Q: What is the target, and where does the binder sit?

A: It is a Nudix hydrolase domain-containing protein, possibly just one domain of it. The binder, a nanobody, is modelled against a helix and neighbouring strands, where hydrophobic side chains lie among charged and polar ones. All structures and binding effects here are a prediction model's presumably reasonable guesses, not measurements.

Q: Here is the target sequence: MASNNVLKNIQRLISITNTGLAFSKDPFDQERYQDIRAILQDLVREATDLNPQELSDLFRPTDHYDTPLIDVRAWIVKDDKLCLVKGQGEETWALPGGFGEVGYSPKENILKEIQEETGYVARVNRLLAVFDTNRYQLQSRQYVKLVFECELLDGSFQQNQEISDLAFFEREKIPALSTKRNTEEQLNFLWEVYDGKRDLYCD

And here is the starting nanobody: QVQLQESGGGLVQPGGSLRLSCAASGDISKGEFGGWYRQSPGKQRELVATIYSSGLPLHVYSVKGRFTISRENAKNAWYLQMNSLKPEDTGVYYCHAAVDISVQSWGQGTQVTVSS

Folding the sequences together gives this model.
Amino acid sequence: MASNNVLKNIQRLISITNTGLAFSKDPFDQERYQDIRAILQDLVREATDLNPQELSDLFRPTDHYDTPLIDVRAWIVKDDKLCLVKGQGEETWALPGGFGEVGYSPKENILKEIQEETGYVARVNRLLAVFDTNRYQLQSRQYVKLVFECELLDGSFQQNQEISDLAFFEREKIPALSTKRNTEEQLNFLWEVYDGKRDLYCD
Amino acid sequence: QVQLQESGGGLVQPGGSLRLSCAASGDISKGEFGGWYRQSPGKQRELVATIYSSGLPLHVYSVKGRFTISRENAKNAWYLQMNSLKPEDTGVYYCHAAVDISVQSWGQGTQVTVSS
Repeated sequence: MASNNVLKNIQRLISITNTGLAFSKDPFDQERYQDIRAILQDLVREATDLNPQELSDLFRPTDHYDTPLIDVRAWIVKDDKLCLVKGQGEETWALPGGFGEVGYSPKENILKEIQEETGYVARVNRLLAVFDTNRYQLQSRQYVKLVFECELLDGSFQQNQEISDLAFFEREKIPALSTKRNTEEQLNFLWEVYDGKRDLYCD
Repeated sequence: QVQLQESGGGLVQPGGSLRLSCAASGDISKGEFGGWYRQSPGKQRELVATIYSSGLPLHVYSVKGRFTISRENAKNAWYLQMNSLKPEDTGVYYCHAAVDISVQSWGQGTQVTVSS
């Protein structure tokens, strides 16, 4: 969509401007970068409904090159039904997973998230997809989302402080999704890869 | 065809320590994970800790900071170091291993009793 491309370009300009502010030595260049940043803040306020904190996070200065954050998600299918979880106090569903934590590899991160959120012990079979969240929805941060096919080996779900519910859903009866975490379009790509109708999907 | 043997259980006072050992034989040498479960009287068996072949240890919240699972790949063995034991830790501890979804094994269990 045109809005996705516009928002992607705005994020790119913010990143370039922050880099310019961090590394420029010329005071007149600094002023130009500050002017560009102010224009970008106005554009984001006009084009989005981000709240002040989200806006502040989007424009947070850095002393190094910006990089996307990592998110990991688990694709678990049992009897042709997809495992989804619902967070405490939420009405929408998502794949089990969360942010990549420093100190763990991506596979270790997803195994940790599965056990903490669901109580299950699992193994990672393969990587199914790499998504760029900016292609689907502007958020205060850009994420590279890694989706792993995982197989449950043992355990049972117990409600916990993060997750209120877990269920397996038929493909045609997927509940309302937390779109910041996973979109219907993303699930459609994942089913195609899972079914062997395409190779690993990468945005 | 995986055989698991536990050892190291016993009677200990609150605040004491025990170290459980699980030795595996058979096809488990390439298994994905090993674990420890426990069953308290009148309760369902519950997960305590997991260790993957990569060395990744995961502990349930109730034992974090007190128990440490570890693995010795060369011996096909994993261990549960239990420190600061409480009476609520009393139960039968079972080691567990799986190579994949269809190949799972359990030990016969070792009793841990924490009482004054």

Numbering runs sequentially along each chain, without an antibody scheme. What do the nanobody mutations Asp100Thr and Ile101Ala do together?

A: In CDR3, Asp100 grazes target Arg123 and Leu153, while Ile101 rests on target Glu151. The variant is predicted to bind better and becomes the incumbent, the design that mutations are built on and compared with. Thr100 makes only glancing contacts, while Ala101 keeps the packing and adds a backbone hydrogen bond to Glu151. Binder Ser54 also gains a hydrogen bond to target Glu108. The loop may settle closer, but neither mutation can be credited alone.

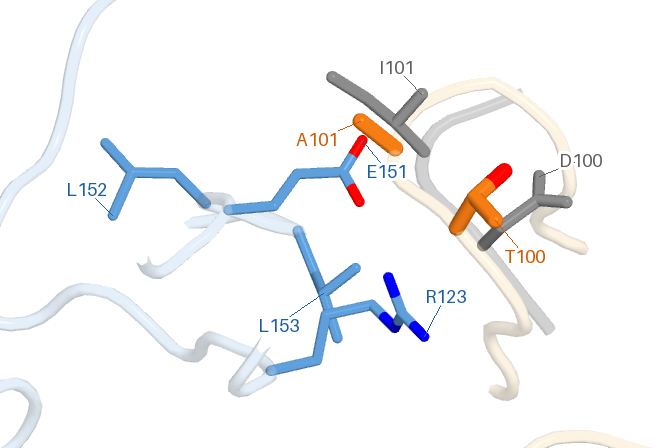
Asp100Thr and Ile101Ala near target Arg123, Glu151 and Leu153, with old side chains gray, new ones orange and target residues blue. Dashes in these pictures mark polar contacts in a single prediction; the text goes by what most predictions agree on, which may be fewer bonds.

Q: What about Leu56Phe?

A: Leu56, in CDR2, lies against target Tyr104 and Glu108. The mutation is predicted to be tolerated, with binding about unchanged, so the incumbent stays. Phenylalanine keeps both partners, suggesting room for a ring, though binder Thr50 and Ser54 lose hydrogen bonds.

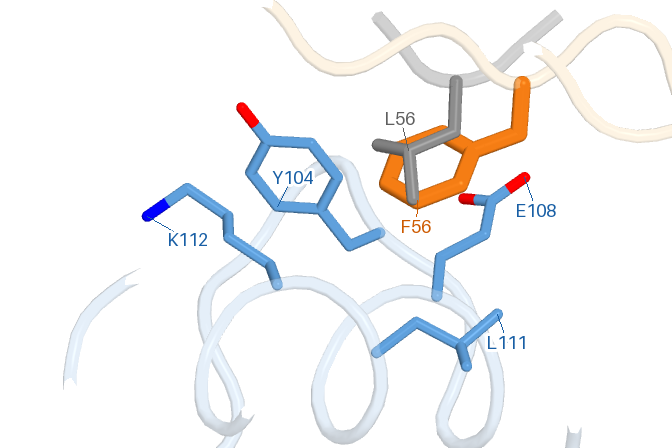
Leu56Phe beside target Tyr104, Glu108, Leu111 and Lys112.

Q: And Thr100Tyr?

A: Thr100 only brushes target Arg123, Glu151 and Leu153. Predicted binding is far weaker. The variant cannot be placed reliably, so contacts offer no explanation.

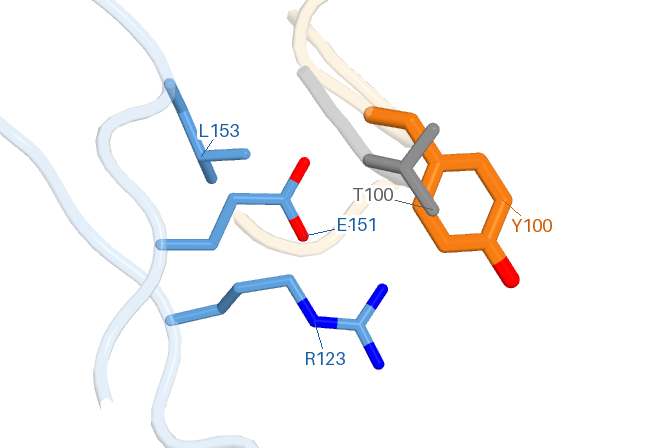
Thr100Tyr near target Arg123, Glu151 and Leu153.

Q: How does Ser54Thr with Leu56Pro fare?

A: In CDR2, Ser54 hydrogen-bonds to target Glu108, and Leu56 touches that residue and target Tyr104. The pair is predicted to weaken binding. Proline keeps the packing, but Thr54 loses the bond, and the backbone of binder Gly55 bonds to Glu108 instead. A branched residue and a rigid one may together reshape the turn.

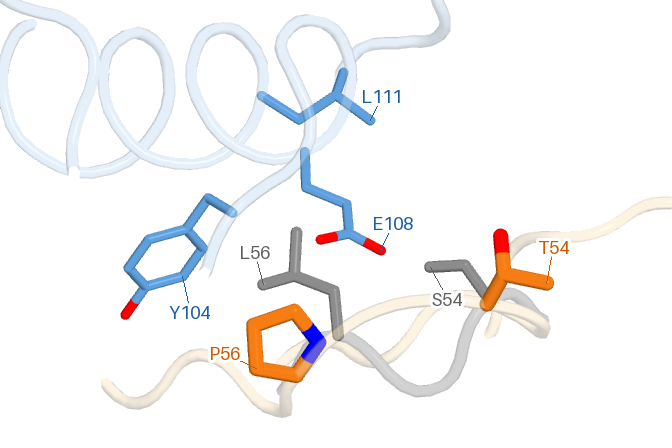
Ser54Thr and Leu56Pro beside target Tyr104, Glu108 and Leu111.

Q: What happens with Leu58Phe?

A: Leu58, in CDR2, sits against Lys112 and Gln115 on the target helix. Predicted affinity is much lower. No trustworthy pose emerges, so crowding by the ring is only a guess.

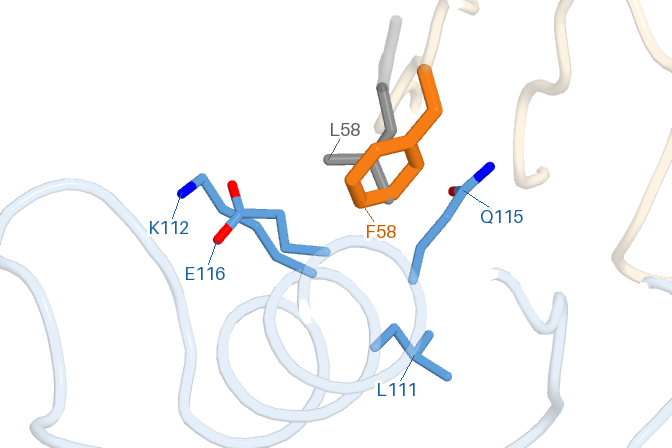
Leu58Phe near target Leu111, Lys112, Gln115 and Glu116.

Q: And Phe33Leu, in CDR1?

A: Phe33 spans the target's hydrophobic Val121 and Leu153. The mutation is predicted to be advantageous and is carried forward. Leucine touches only Val121, while binder Gln104 gains packing against Leu153. A smaller hydrophobic residue may let neighbouring side chains settle better.

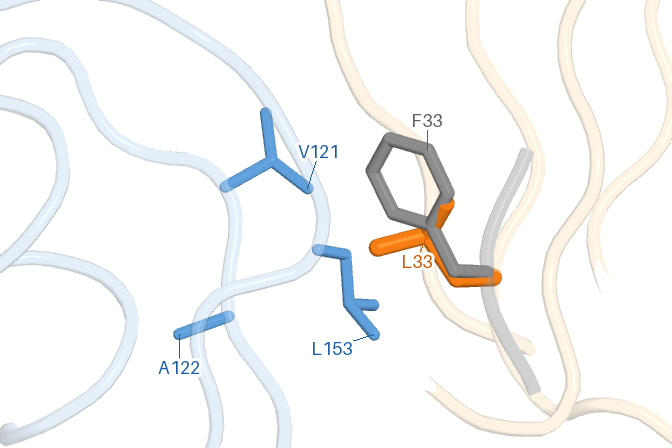
Phe33Leu beside target Val121, Ala122 and Leu153.

Q: What does Ala98Ile do?

A: Ala98, in CDR3, just reaches target Leu153. The variant is predicted to bind worse. Isoleucine packs against Leu153, but binder Ala101 loses its hold on target Glu151, and binder Ser54 its hydrogen bond. The added bulk probably displaces the loop.

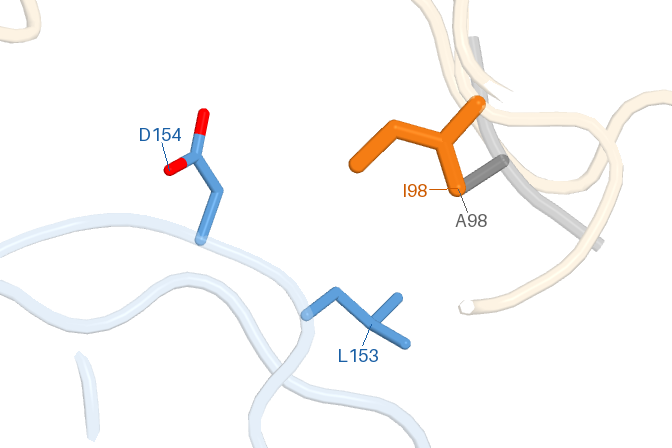
Ala98Ile beside target Leu153 and Asp154.

Q: How about Tyr52Trp?

A: Tyr52, in CDR2, leans on target Leu111 and hydrogen-bonds to the backbone of target Ala122. The mutation is predicted to be very damaging. There is no dependable pose to inspect, but tyrosine's shape and hydroxyl may suit this spot better than the larger indole.

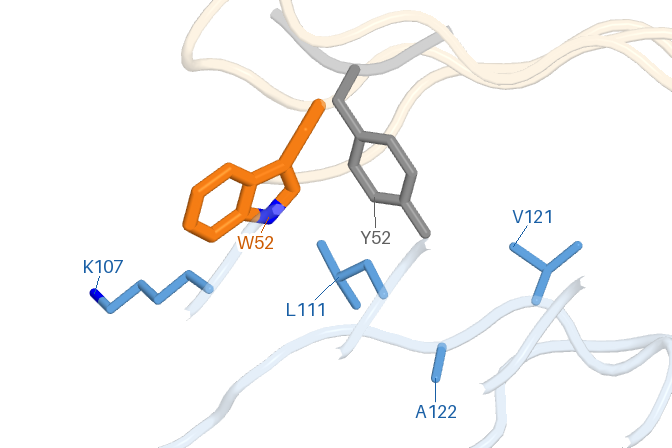
Tyr52Trp near target Lys107, Leu111, Val121 and Ala122.

Q: What of Gly34Leu with Leu56Phe?

A: Gly34, in CDR1, has no consistent target contact, and Leu56 meets target Tyr104 and Glu108. Predicted binding is weaker. Leu34 finds no partner and Phe56 keeps both, but binder Thr50 and Leu58 let go of target Gln115, and binder Ser54 of Glu108. Since Leu56Phe was tolerated earlier, an indirect effect of Leu34 is plausible, though unproven.

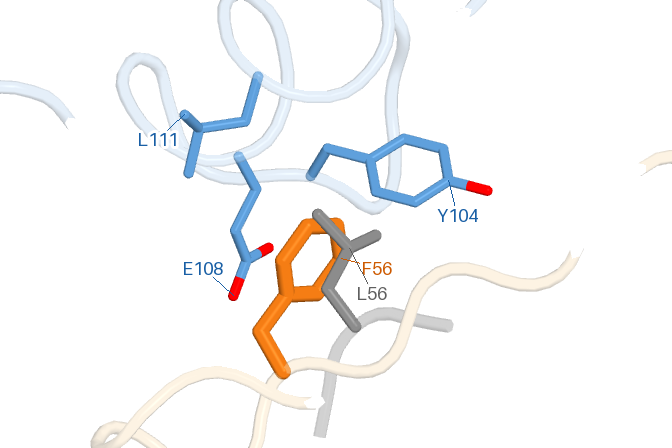
Leu56Phe near target Tyr104, Glu108 and Leu111.

Q: And Leu33Val?

A: Leu33 rests on target Val121. The mutation is predicted to strengthen binding, making this variant the incumbent. Valine packs against target Leu153 instead, with other contacts unchanged. The progression from phenylalanine through leucine to valine suggests that a compact hydrophobic side chain fits these strands best.

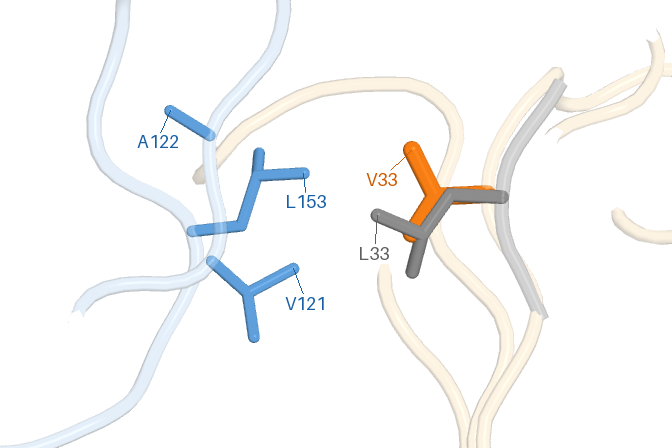
Leu33Val beside target Val121, Ala122 and Leu153.

Q: What does Leu56Glu do?

A: Leu56 still lies on target Tyr104 and Glu108. The variant is predicted to bind far worse. Glutamate reaches both but brings its negative charge close to Glu108, which loses its bond to binder Ser54. Repulsion is the likely cause.

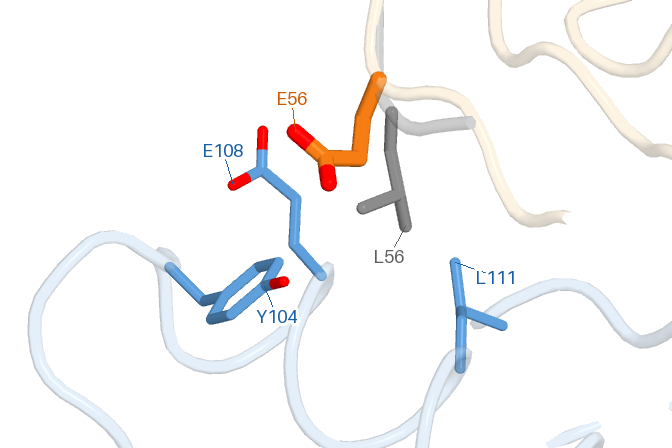
Leu56Glu beside target Tyr104, Glu108 and Leu111.

Q: How does Ala101Leu fare?

A: Ala101 holds target Glu151 through packing and a backbone hydrogen bond. Predicted affinity is lower. Leucine keeps both interactions and also touches target Leu153, so the contacts do not explain the decline.

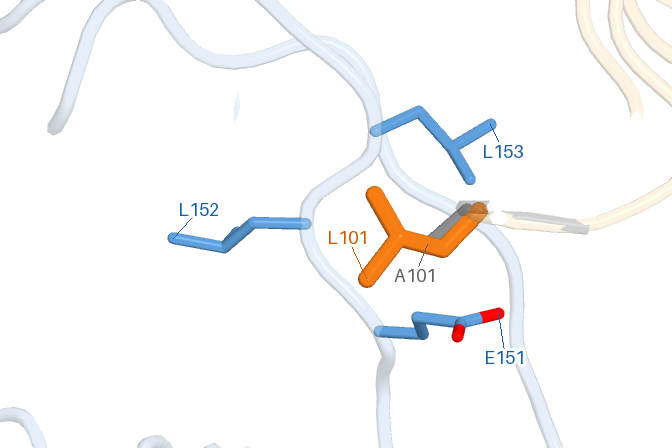
Ala101Leu near target Glu151, Leu152 and Leu153.

Q: What about Leu56Phe with Ala98Trp?

A: Leu56 contacts target Tyr104 and Glu108, and Ala98 now rests against target Leu153. The pair is predicted to weaken binding greatly. Phe56 keeps its partners and Trp98 extends to target Asp154, but CDR3 loses its backbone hydrogen bonds to target Arg123 and Glu151. As with Ala98Ile, bulk may push the loop away, although Ala98Trp is not seen alone.

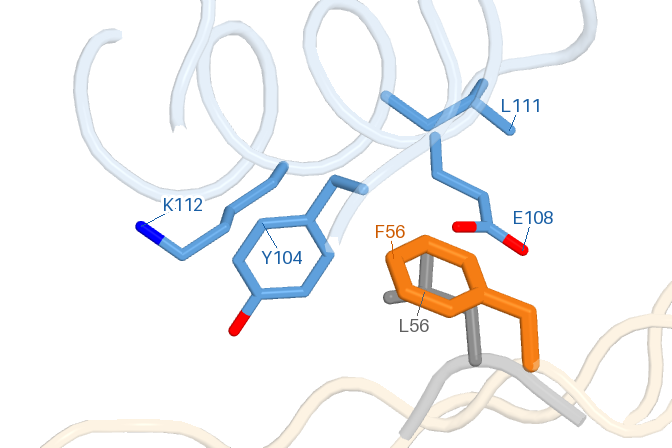
Leu56Phe near target Tyr104, Glu108, Leu111 and Lys112.

Q: And Glu32Tyr?

A: Glu32, in CDR1, forms a salt bridge with target Arg123. Predicted binding is much weaker. Tyrosine makes no lasting contact, and binder Gln104 and Trp106 lose packing on target Leu153 and Asp154, respectively. The charge pair probably helps anchor the nanobody.

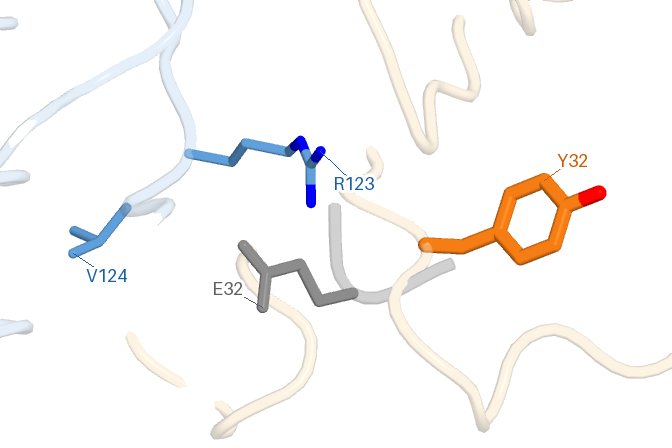
Glu32Tyr near target Arg123 and Val124.

Q: What happens with Thr50Met and Tyr52Arg?

A: In CDR2, Thr50 hydrogen-bonds to target Gln115, while Tyr52 engages target Leu111 and Ala122. The combination is predicted to be severely damaging. Its pose is too uncertain to interpret, and the two effects cannot be separated.

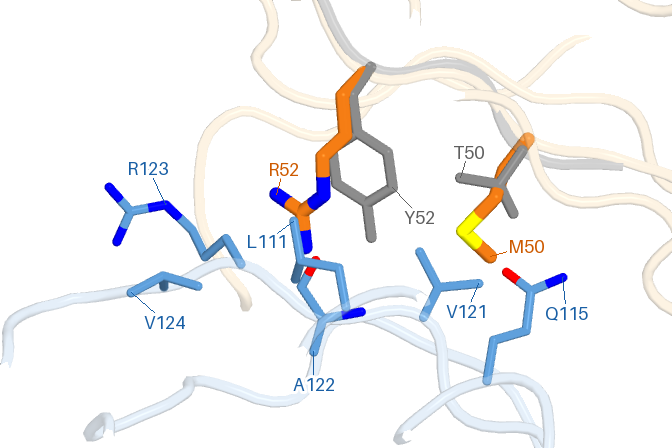
Thr50Met and Tyr52Arg, laid onto the incumbent's pose, near target Leu111, Gln115, Val121 and Ala122.

Q: How about Tyr52Trp with Gln104Arg?

A: Tyr52 has those same partners, and Gln104, in CDR3, touches target Leu153 and bonds to its backbone. Predicted affinity is far lower. Both new residues keep the bonds to the target backbone, Trp52 adds packing on target Val121, and Arg104 forms a salt bridge with target Asp154. However, binder Ser54 and Val99 lose hydrogen bonds, so local gains may come at the expense of the wider fit. Tyr52Trp alone was already predicted to be very damaging, leaving the arginine's effect unclear.

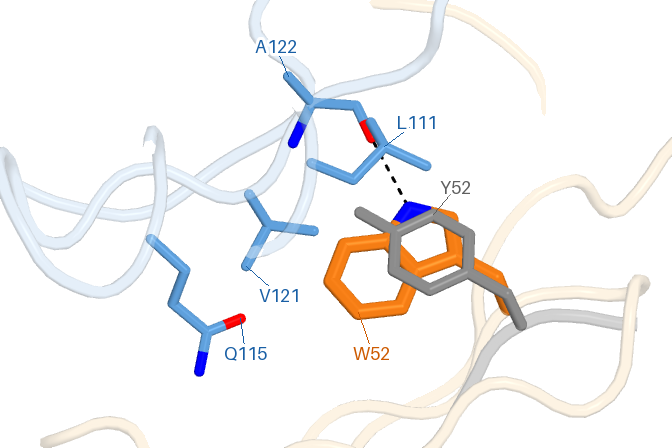
Tyr52Trp beside target Leu111, Gln115, Val121 and Ala122.

Q: And Tyr52Asp?

A: Tyr52 links Leu111 on the target helix to Ala122 on a target strand. The variant is predicted to bind much worse. Aspartate has no stable contact, the pose shifts, and binder Thr50 and Ser54 lose their hydrogen bonds. A short, charged side chain probably cannot replace the ring's reach or hydrophobic surface.

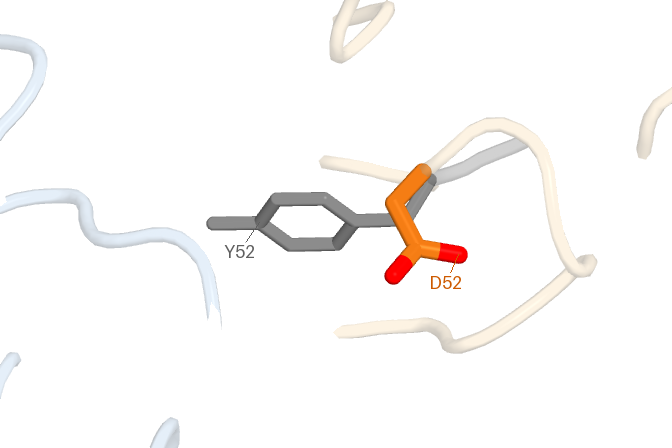
Tyr52Asp, with the old binder laid onto the new pose and no target residue close enough to draw.

Q: Which design is best overall?

A: The one carrying Phe33Val, Asp100Thr and Ile101Ala, which is predicted to bind far better than the starting nanobody and has a confidently modelled interface.

Its sequence is: QVQLQESGGGLVQPGGSLRLSCAASGDISKGEVGGWYRQSPGKQRELVATIYSSGLPLHVYSVKGRFTISRENAKNAWYLQMNSLKPEDTGVYYCHAAVTASVQSWGQGTQVTVSS

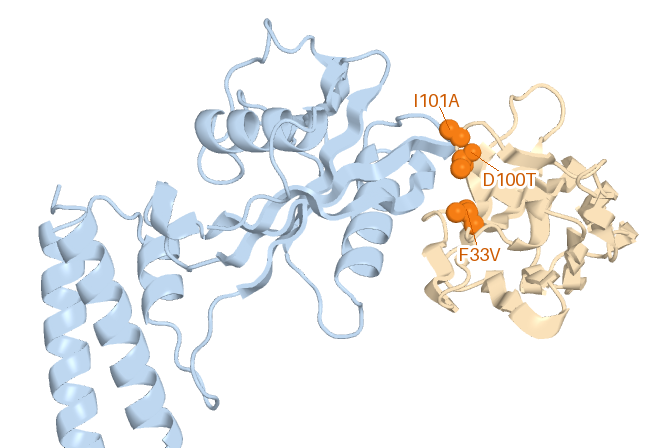
The final complex, with the target pale blue, the binder pale orange and the side chains changed by Phe33Val, Asp100Thr and Ile101Ala as orange spheres.

Q: What does this target want from a binder?

A: Along the helix, the predictions favor binder Tyr52 between target Leu111 and Ala122, Leu56 (or phenylalanine) against target Tyr104 and Glu108, and Leu58 against target Lys112 and Gln115. The binder's small, polar Thr50 and Ser54 supply hydrogen bonds to Gln115 and Glu108.

Along the strands, they favor an acidic binder residue 32 for target Arg123 and a compact hydrophobic residue 33 for target Leu153. Small residues at binder positions 98, 100 and 101 seem to suit a CDR3 whose backbone bonds to target Arg123 and Glu151. Binder Gln104 holds Leu153, while the framework contributes Tyr37 and Trp106 at target Asp154, and Leu47 at target Gln115 and Val121.

They disfavor replacing binder Tyr52 or Glu32, placing negative charge beside target Glu108, and enlarging binder positions 58, 98, 100 or 101. Extra packing from a bigger side chain often comes with lost hydrogen bonds elsewhere and weaker predicted binding.